# Shaping a minibinder for a Paenibacillus STAS/SEC14 protein

How does a small helical protein grip a surface where greasy side chains lie among polar and charged ones? Burying the former is favorable, but covering the latter strips away water that a partner must replace. The helices and loops at this site on a Paenibacillus STAS/SEC14 domain-containing protein pose that problem for a 91-residue minibinder.

Target sequence: MMTTFFTTDSATVSWNEKAKAVHVEFNTFVHSNELREICDKAMELQQQKGAQRMISDNRKLTVISQEDQEWISTVHNQRIQDSGIKFVAIVLPEKTIGKISMKRVVASSVAFDDIKTAFESFDTVEGAEEWLNS

Starting binder: SDEADEAVVQASFALAKAGKNDAAKAAARAFLKLYPPSNQMEVTVRLLEKVGDRMLALMAEGKEESEDYISLPTLENILTDVLKEVYDAQQ

The predicted pose of the binder on its target:
Amino acid sequence: MMTTFFTTDSATVSWNEKAKAVHVEFNTFVHSNELREICDKAMELQQQKGAQRMISDNRKLTVISQEDQEWISTVHNQRIQDSGIKFVAIVLPEKTIGKISMKRVVASSVAFDDIKTAFESFDTVEGAEEWLNS
Amino acid sequence: SDEADEAVVQASFALAKAGKNDAAKAAARAFLKLYPPSNQMEVTVRLLEKVGDRMLALMAEGKEESEDYISLPTLENILTDVLKEVYDAQQ
């Protein structure tokens, strides 16, 4: 069961009760202020729930600018680490170019010194939920 | 037509390869204005996918030195700049 917390035309932040996770779904291009707003709302929900798990559903994502990739892999990921999130499931974009972009972001994310958060990639939301519940 | 549209976008990428990034972005913007604003995001995403797939094929063949190759980060930057303008114009 998914309960919507915040939504725009480009993305939705929900509580995923099945996985006990903050669930972010990107449905199209996002940039700059909107990307930051979606990520801010995800962290707001994380704090409200005391969540230790996150799902990022990127199946329909196509492109993220280099500037925004840098922001995600530094500022936002540091915030994720500091919040108490222990597991992040990344559902990869369906298109090959998106997969390569997202794998670059994931590789940058796991390069943190003393990284404590486990990142894993999946092709489906169902696989991500199974991993989080295992 | 989709073939003519792809040719215009390919010309924009040739300009970017030659280091003419501002001209490349201007050409892409001019092309997109041929479509109603409601279609411009869909058209841009479609073209990104087609050009991206072509660049990945060149990489798989080891042809990053080809005149037709544009790195994925450069492609991402050009198209995200154009997409930002389309998005902002519709707000």

Every structure and binding outcome here is computed, not measured. The starting binder has no reliable modelled pose. Each round changes the running best and is compared with it.

## Round 1: D88T

Say we put D88T into the binder's helix 4. Gain, loss, or no real change in predicted binding? No real change. Neither version docks convincingly, so there are no contacts to compare. The starting design stays.

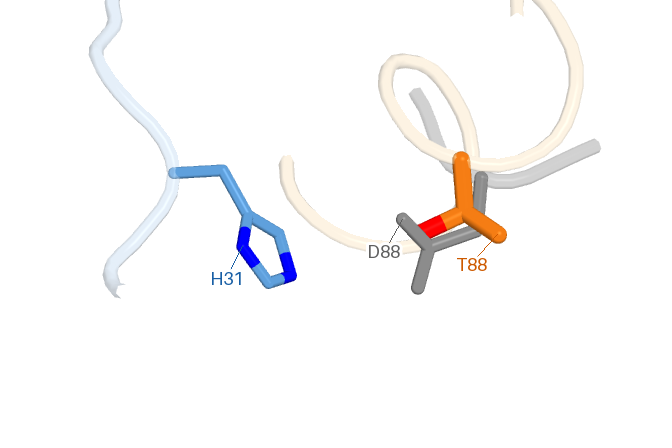
D88T near target H31, with the old side chain gray, the new one orange and target residues blue. Only one of the repeated predictions is pictured each time, with dashes for its possible hydrogen bonds; the discussion ignores those that don't recur across predictions.

## Round 2: M41V and Y87K

True or false: M41V with Y87K weakens predicted binding. False, it strengthens it, and the pair is carried forward.

A credible pose appears. K87, in helix 4, packs against target F29, hydrogen-bonds to its backbone and to S10, and forms a salt bridge with E34. V41, in helix 3, only grazes target T28. Lysine's long stem and charged tip seem suited to this loop, though neither substitution is tested alone.

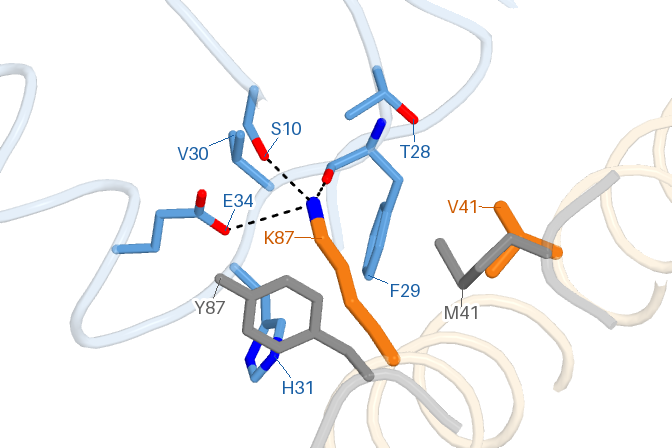
Y87K and M41V with target S10, T28, F29, V30, H31 and E34.

## Round 3: E49R

Would you expect E49R to loosen the binder's modelled hold? Yes, greatly, and it is discarded.

E49, in helix 3, lies against target T62 and K95. With arginine, no reliable pose remains. A bulkier, positive side chain beside that lysine is a plausible cause.

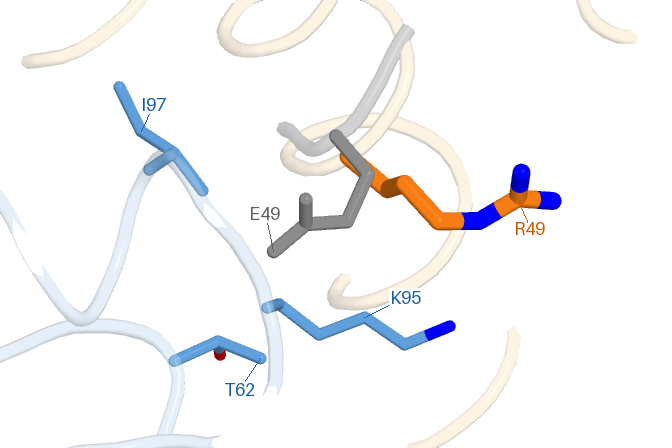
E49R laid onto the earlier pose, with target T62, K95 and I97.

## Round 4: K84I

Suppose helix 4 receives K84I. Gain, loss, or no real change? A predicted gain, giving a new running best.

Both side chains pack against target F29 and H31. The lysine's salt bridge to target E67 disappears, as do hydrogen bonds from binder E76 to Q66, Q69 and S101. A better hydrophobic fit against the rings may outweigh those losses.

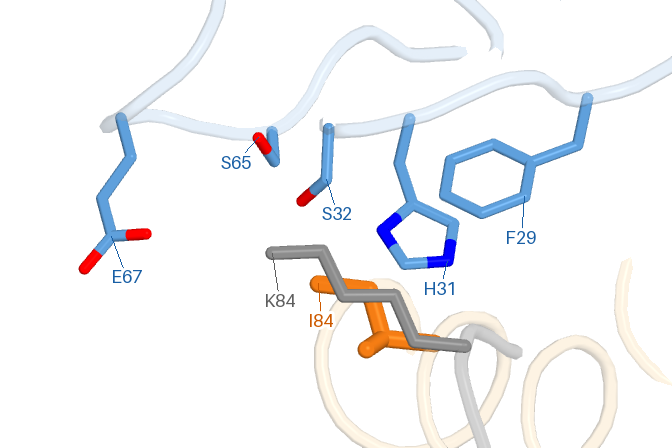
K84I with target F29, H31, S32, S65 and E67.

## Round 5: L48A

True or false: L48A makes this a weaker binder. True, it is predicted to be far weaker, and L48 stays.

From helix 3, leucine reaches target T62, V63 and I97, whereas alanine makes no lasting contact. New interactions elsewhere, including binder L75 against I97, apparently cannot make up for uncovering this greasy patch.

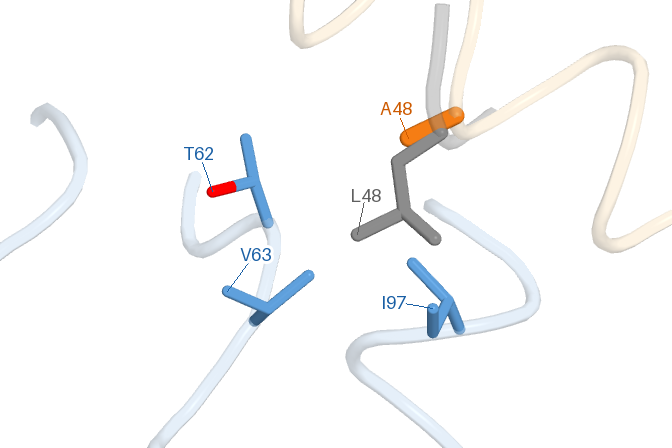
L48A with target T62, V63 and I97.

## Round 6: I84L

Would you expect I84L to loosen the hold? Yes, the predicted loss is large, so I84 remains.

Isoleucine rests on target F29 and H31, but its isomer leaves the binder without a dependable pose. The two branch at different carbons, suggesting that shape matters beyond greasiness.

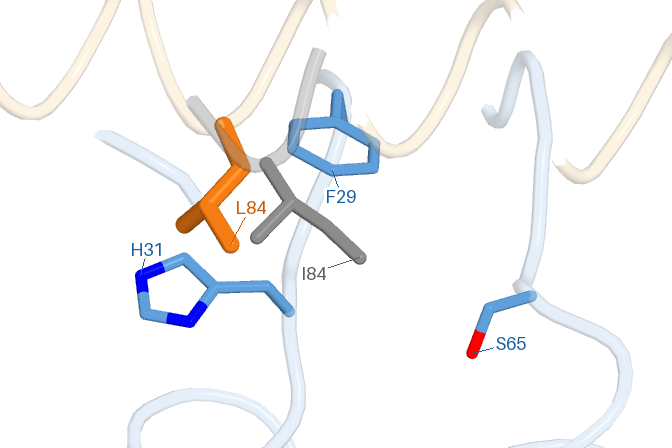
I84L with target F29, H31 and S65.

## Round 7: L83M

Say we introduce L83M in helix 4. Gain, loss, or no real change? A large predicted gain, and it joins the running best.

Both residues pack against target F29, but other contacts shift. Binder E49 gains hydrogen bonds to the side chain and backbone of T96, and V45 meets K95, while the L48–T62, L56–I100 and T80–F29 binder–target contacts lapse. Flexible methionine may let the helices settle more favorably.

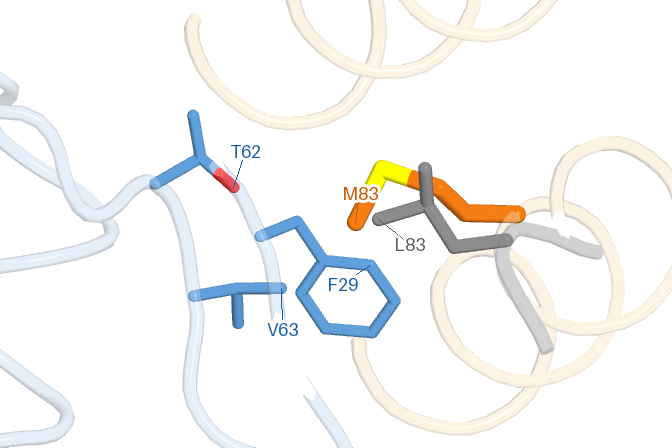
L83M with target F29, T62 and V63.

## Round 8: L56K and M83Q

True or false: L56K with M83Q weakens predicted binding. True, by a wide margin, and both are dropped.

In helix 3, L56 lies against target T96, whereas lysine merely brushes I100. Q83 retains F29 and adds a hydrogen bond to T62, but binder L48 loses V63. Making hydrophobic positions polar probably costs packing, although the blame cannot be divided.

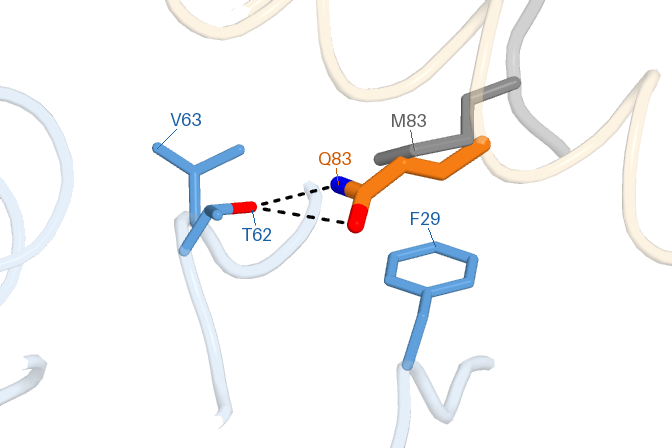
M83Q with target F29, T62 and V63.

## Round 9: M59E

Would you expect M59E to loosen the modelled hold? Yes, sharply, so M59 stays.

Neither side chain at this helix 3 position touches the target steadily. Yet binder E49 loses its hydrogen bonds and packing with T96, while L56 and T80 gain contacts. The effect looks indirect, and the contacts do not reveal its cause.

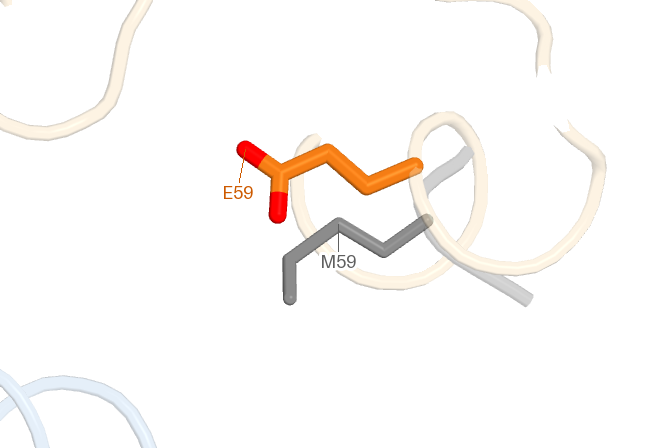
M59E with the old binder laid onto the new pose and no target residue close enough to draw.

## Round 10: L56I

Suppose we make L56I. Gain, loss, or no real change? A large predicted loss, leaving the running best unchanged.

Isoleucine keeps target T96 and adds I100. However, binder V45 loses T62 and K95, and E49 loses its bond to the T96 backbone. Branching close to the main chain may nudge helix 3 out of place.

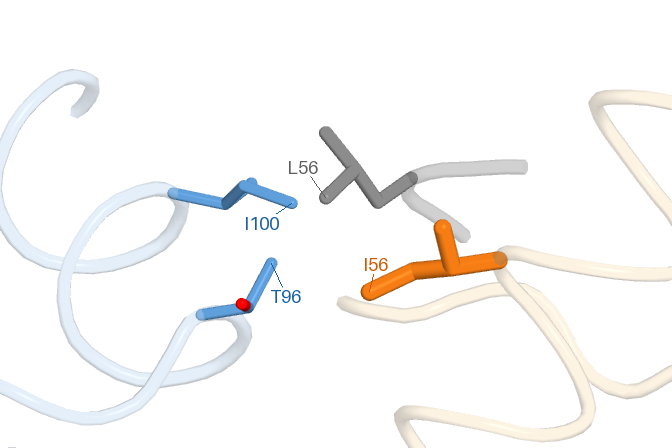
L56I with target T96 and I100.

## Round 11: G52A

True or false: G52A makes this a weaker binder. True, the model makes it much weaker, and G52 is retained.

Glycine, in helix 3, skims target T96, I97 and I100. Alanine packs against T96 and I97, but binder L48 loses V63 and I97, and M55 loses I100. The added methyl probably acts as a wedge.

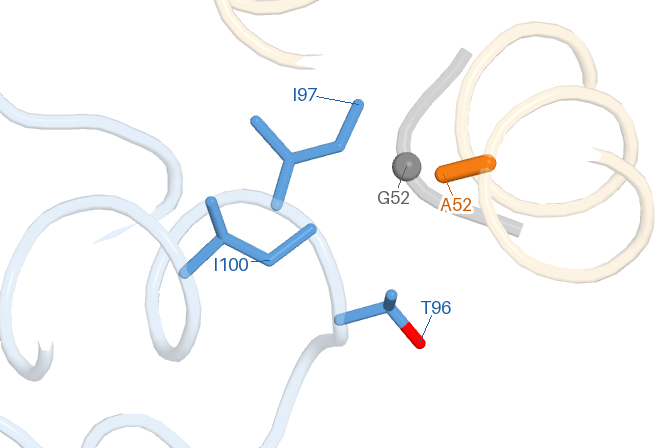
G52A with target T96, I97 and I100.

## Round 12: V45I

Would you expect V45I to loosen the hold? No, the predicted hold is about the same, and V45 stays.

Both residues pack from helix 3 against target T62 and K95. The extra carbon seems to fit without adding anything useful.

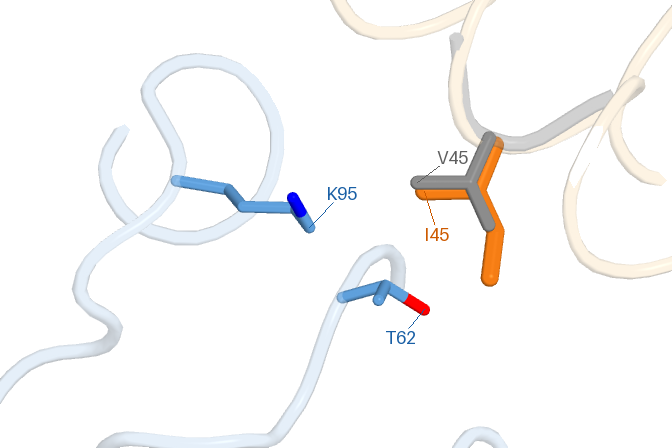
V45I with target T62 and K95.

## Round 13: P73R

Say we build P73R into helix 4. Gain, loss, or no real change? A predicted gain, which is carried forward.

Proline has no steady target contact. Arginine packs against target R104 despite their like charges, and binder M59 now reaches I100. The benefit may come from that packing or from removing proline's backbone constraint.

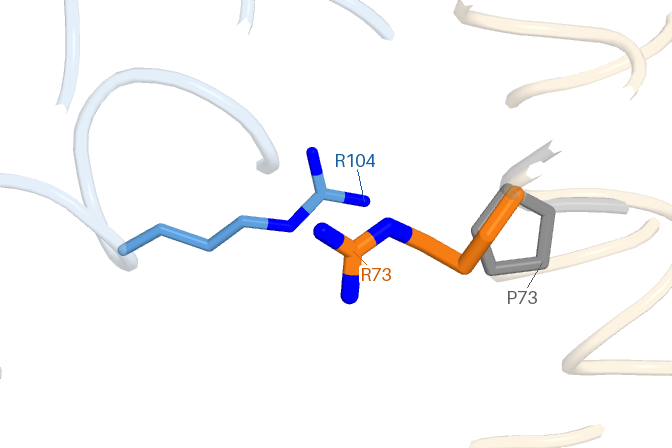
P73R with target R104.

## Round 14: T80N

True or false: T80N weakens predicted binding. True, substantially, so T80 remains.

Threonine, in helix 4, packs against target S65. Asparagine only glances off F29 and the stretch from V63 to Q66, and binder M55 loses I100. The more polar amide seems a poor replacement for threonine's compact shape.

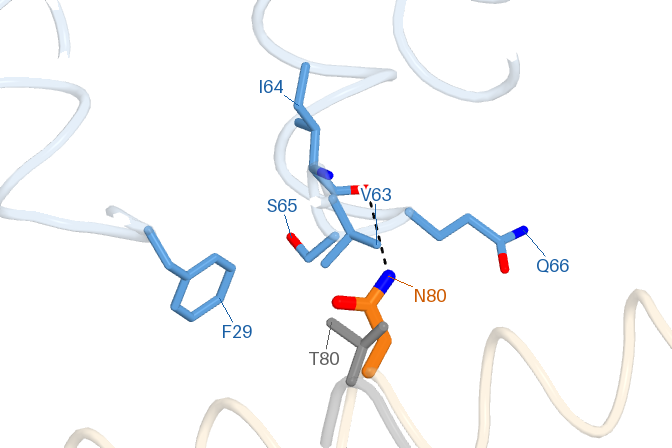
T80N with target F29, V63, I64, S65 and Q66.

## Round 15: I84L

With M83 and R73 now present, would you expect I84L to loosen the hold? Yes, the modelled hold loosens, and I84 stays.

This time leucine packs against target F29 and H31, as isoleucine does. However, binder K87 loses its salt bridge to E34, and D88 its hydrogen bond to H31. Isoleucine's shape may help position these neighbors.

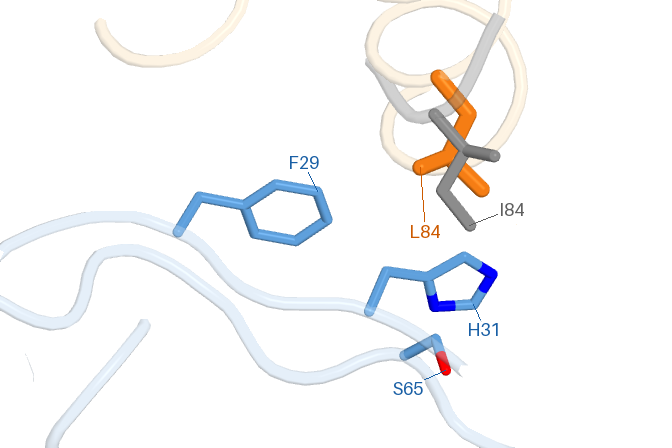
I84L with target F29, H31 and S65.

## Round 16: L48Y

Suppose we install L48Y. Gain, loss, or no real change? A large predicted loss, so it is set aside.

Leucine sits against target V63 and I97, while tyrosine yields no trustworthy pose. Given the alanine result, this spot appears to need a medium-sized aliphatic group.

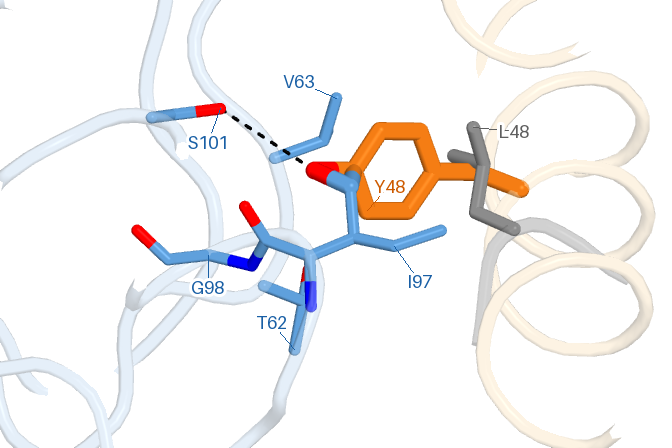
L48Y with target T62, V63, I97, G98 and S101.

## Round 17: V45N and R73E

True or false: V45N with R73E makes this a weaker binder. False; predicted binding barely shifts, and the running best stands.

N45 keeps target T62 and hydrogen-bonds to it, but loses K95. E73 hardly reaches R104 despite its opposite charge. Binder N77 and T80 gain packing, while polar links from D53, N77 and K87 disappear. Both positions may be tolerant, or the substitutions may offset each other.

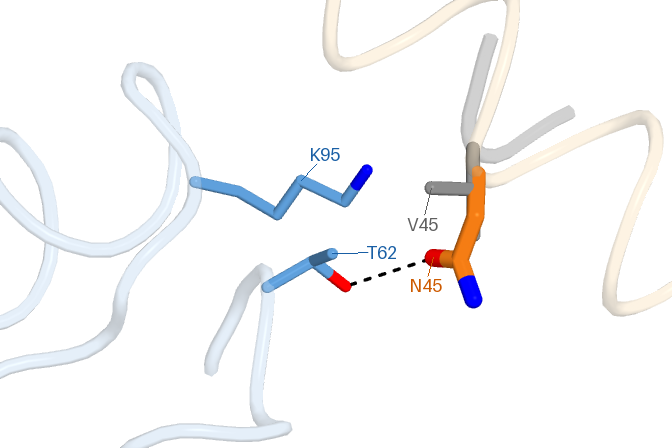
V45N with target T62 and K95.

## The resulting design

The overall best comes from round 13 and carries M41V, P73R, L83M, K84I and Y87K. Its predicted binding is far better than the start's, with a confidently modelled interface.

Final binder: SDEADEAVVQASFALAKAGKNDAAKAAARAFLKLYPPSNQVEVTVRLLEKVGDRMLALMAEGKEESEDYISLRTLENILTDVMIEVKDAQQ

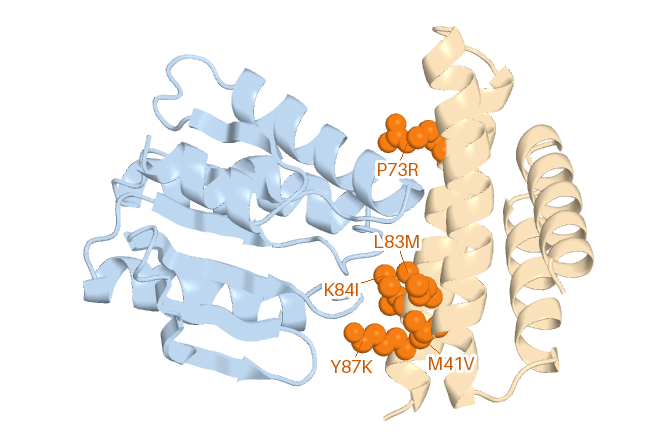
The final complex, with the target pale blue, the binder pale orange and side chains that differ from the start as orange spheres.

## What this target wants

Along binder helix 3, the predictions favor leucine at 48 against target V63 and I97, glycine at 52 for close approach, and leucine at 56 against T96. Glutamate at 49 hydrogen-bonds to T96 and the I97 backbone, while M55 and M59 cover I100.

Along helix 4, they favor methionine at 83 against target F29, isoleucine at 84 against F29 and H31, and compact threonine at 80 beside S65. Binder K87 and D88 supply polar links to E34 and H31. Arginine is preferred to proline at 73, although its charge may be dispensable, and position 45 allows some latitude.

The predictions disfavor a much smaller or larger residue at 48, positive charge at 49, added bulk at 52, glutamate at 59 and asparagine at 80. Even swapping leucine and isoleucine at 56 or 84 is costly in the model, so judge each new contact by what happens to those around it.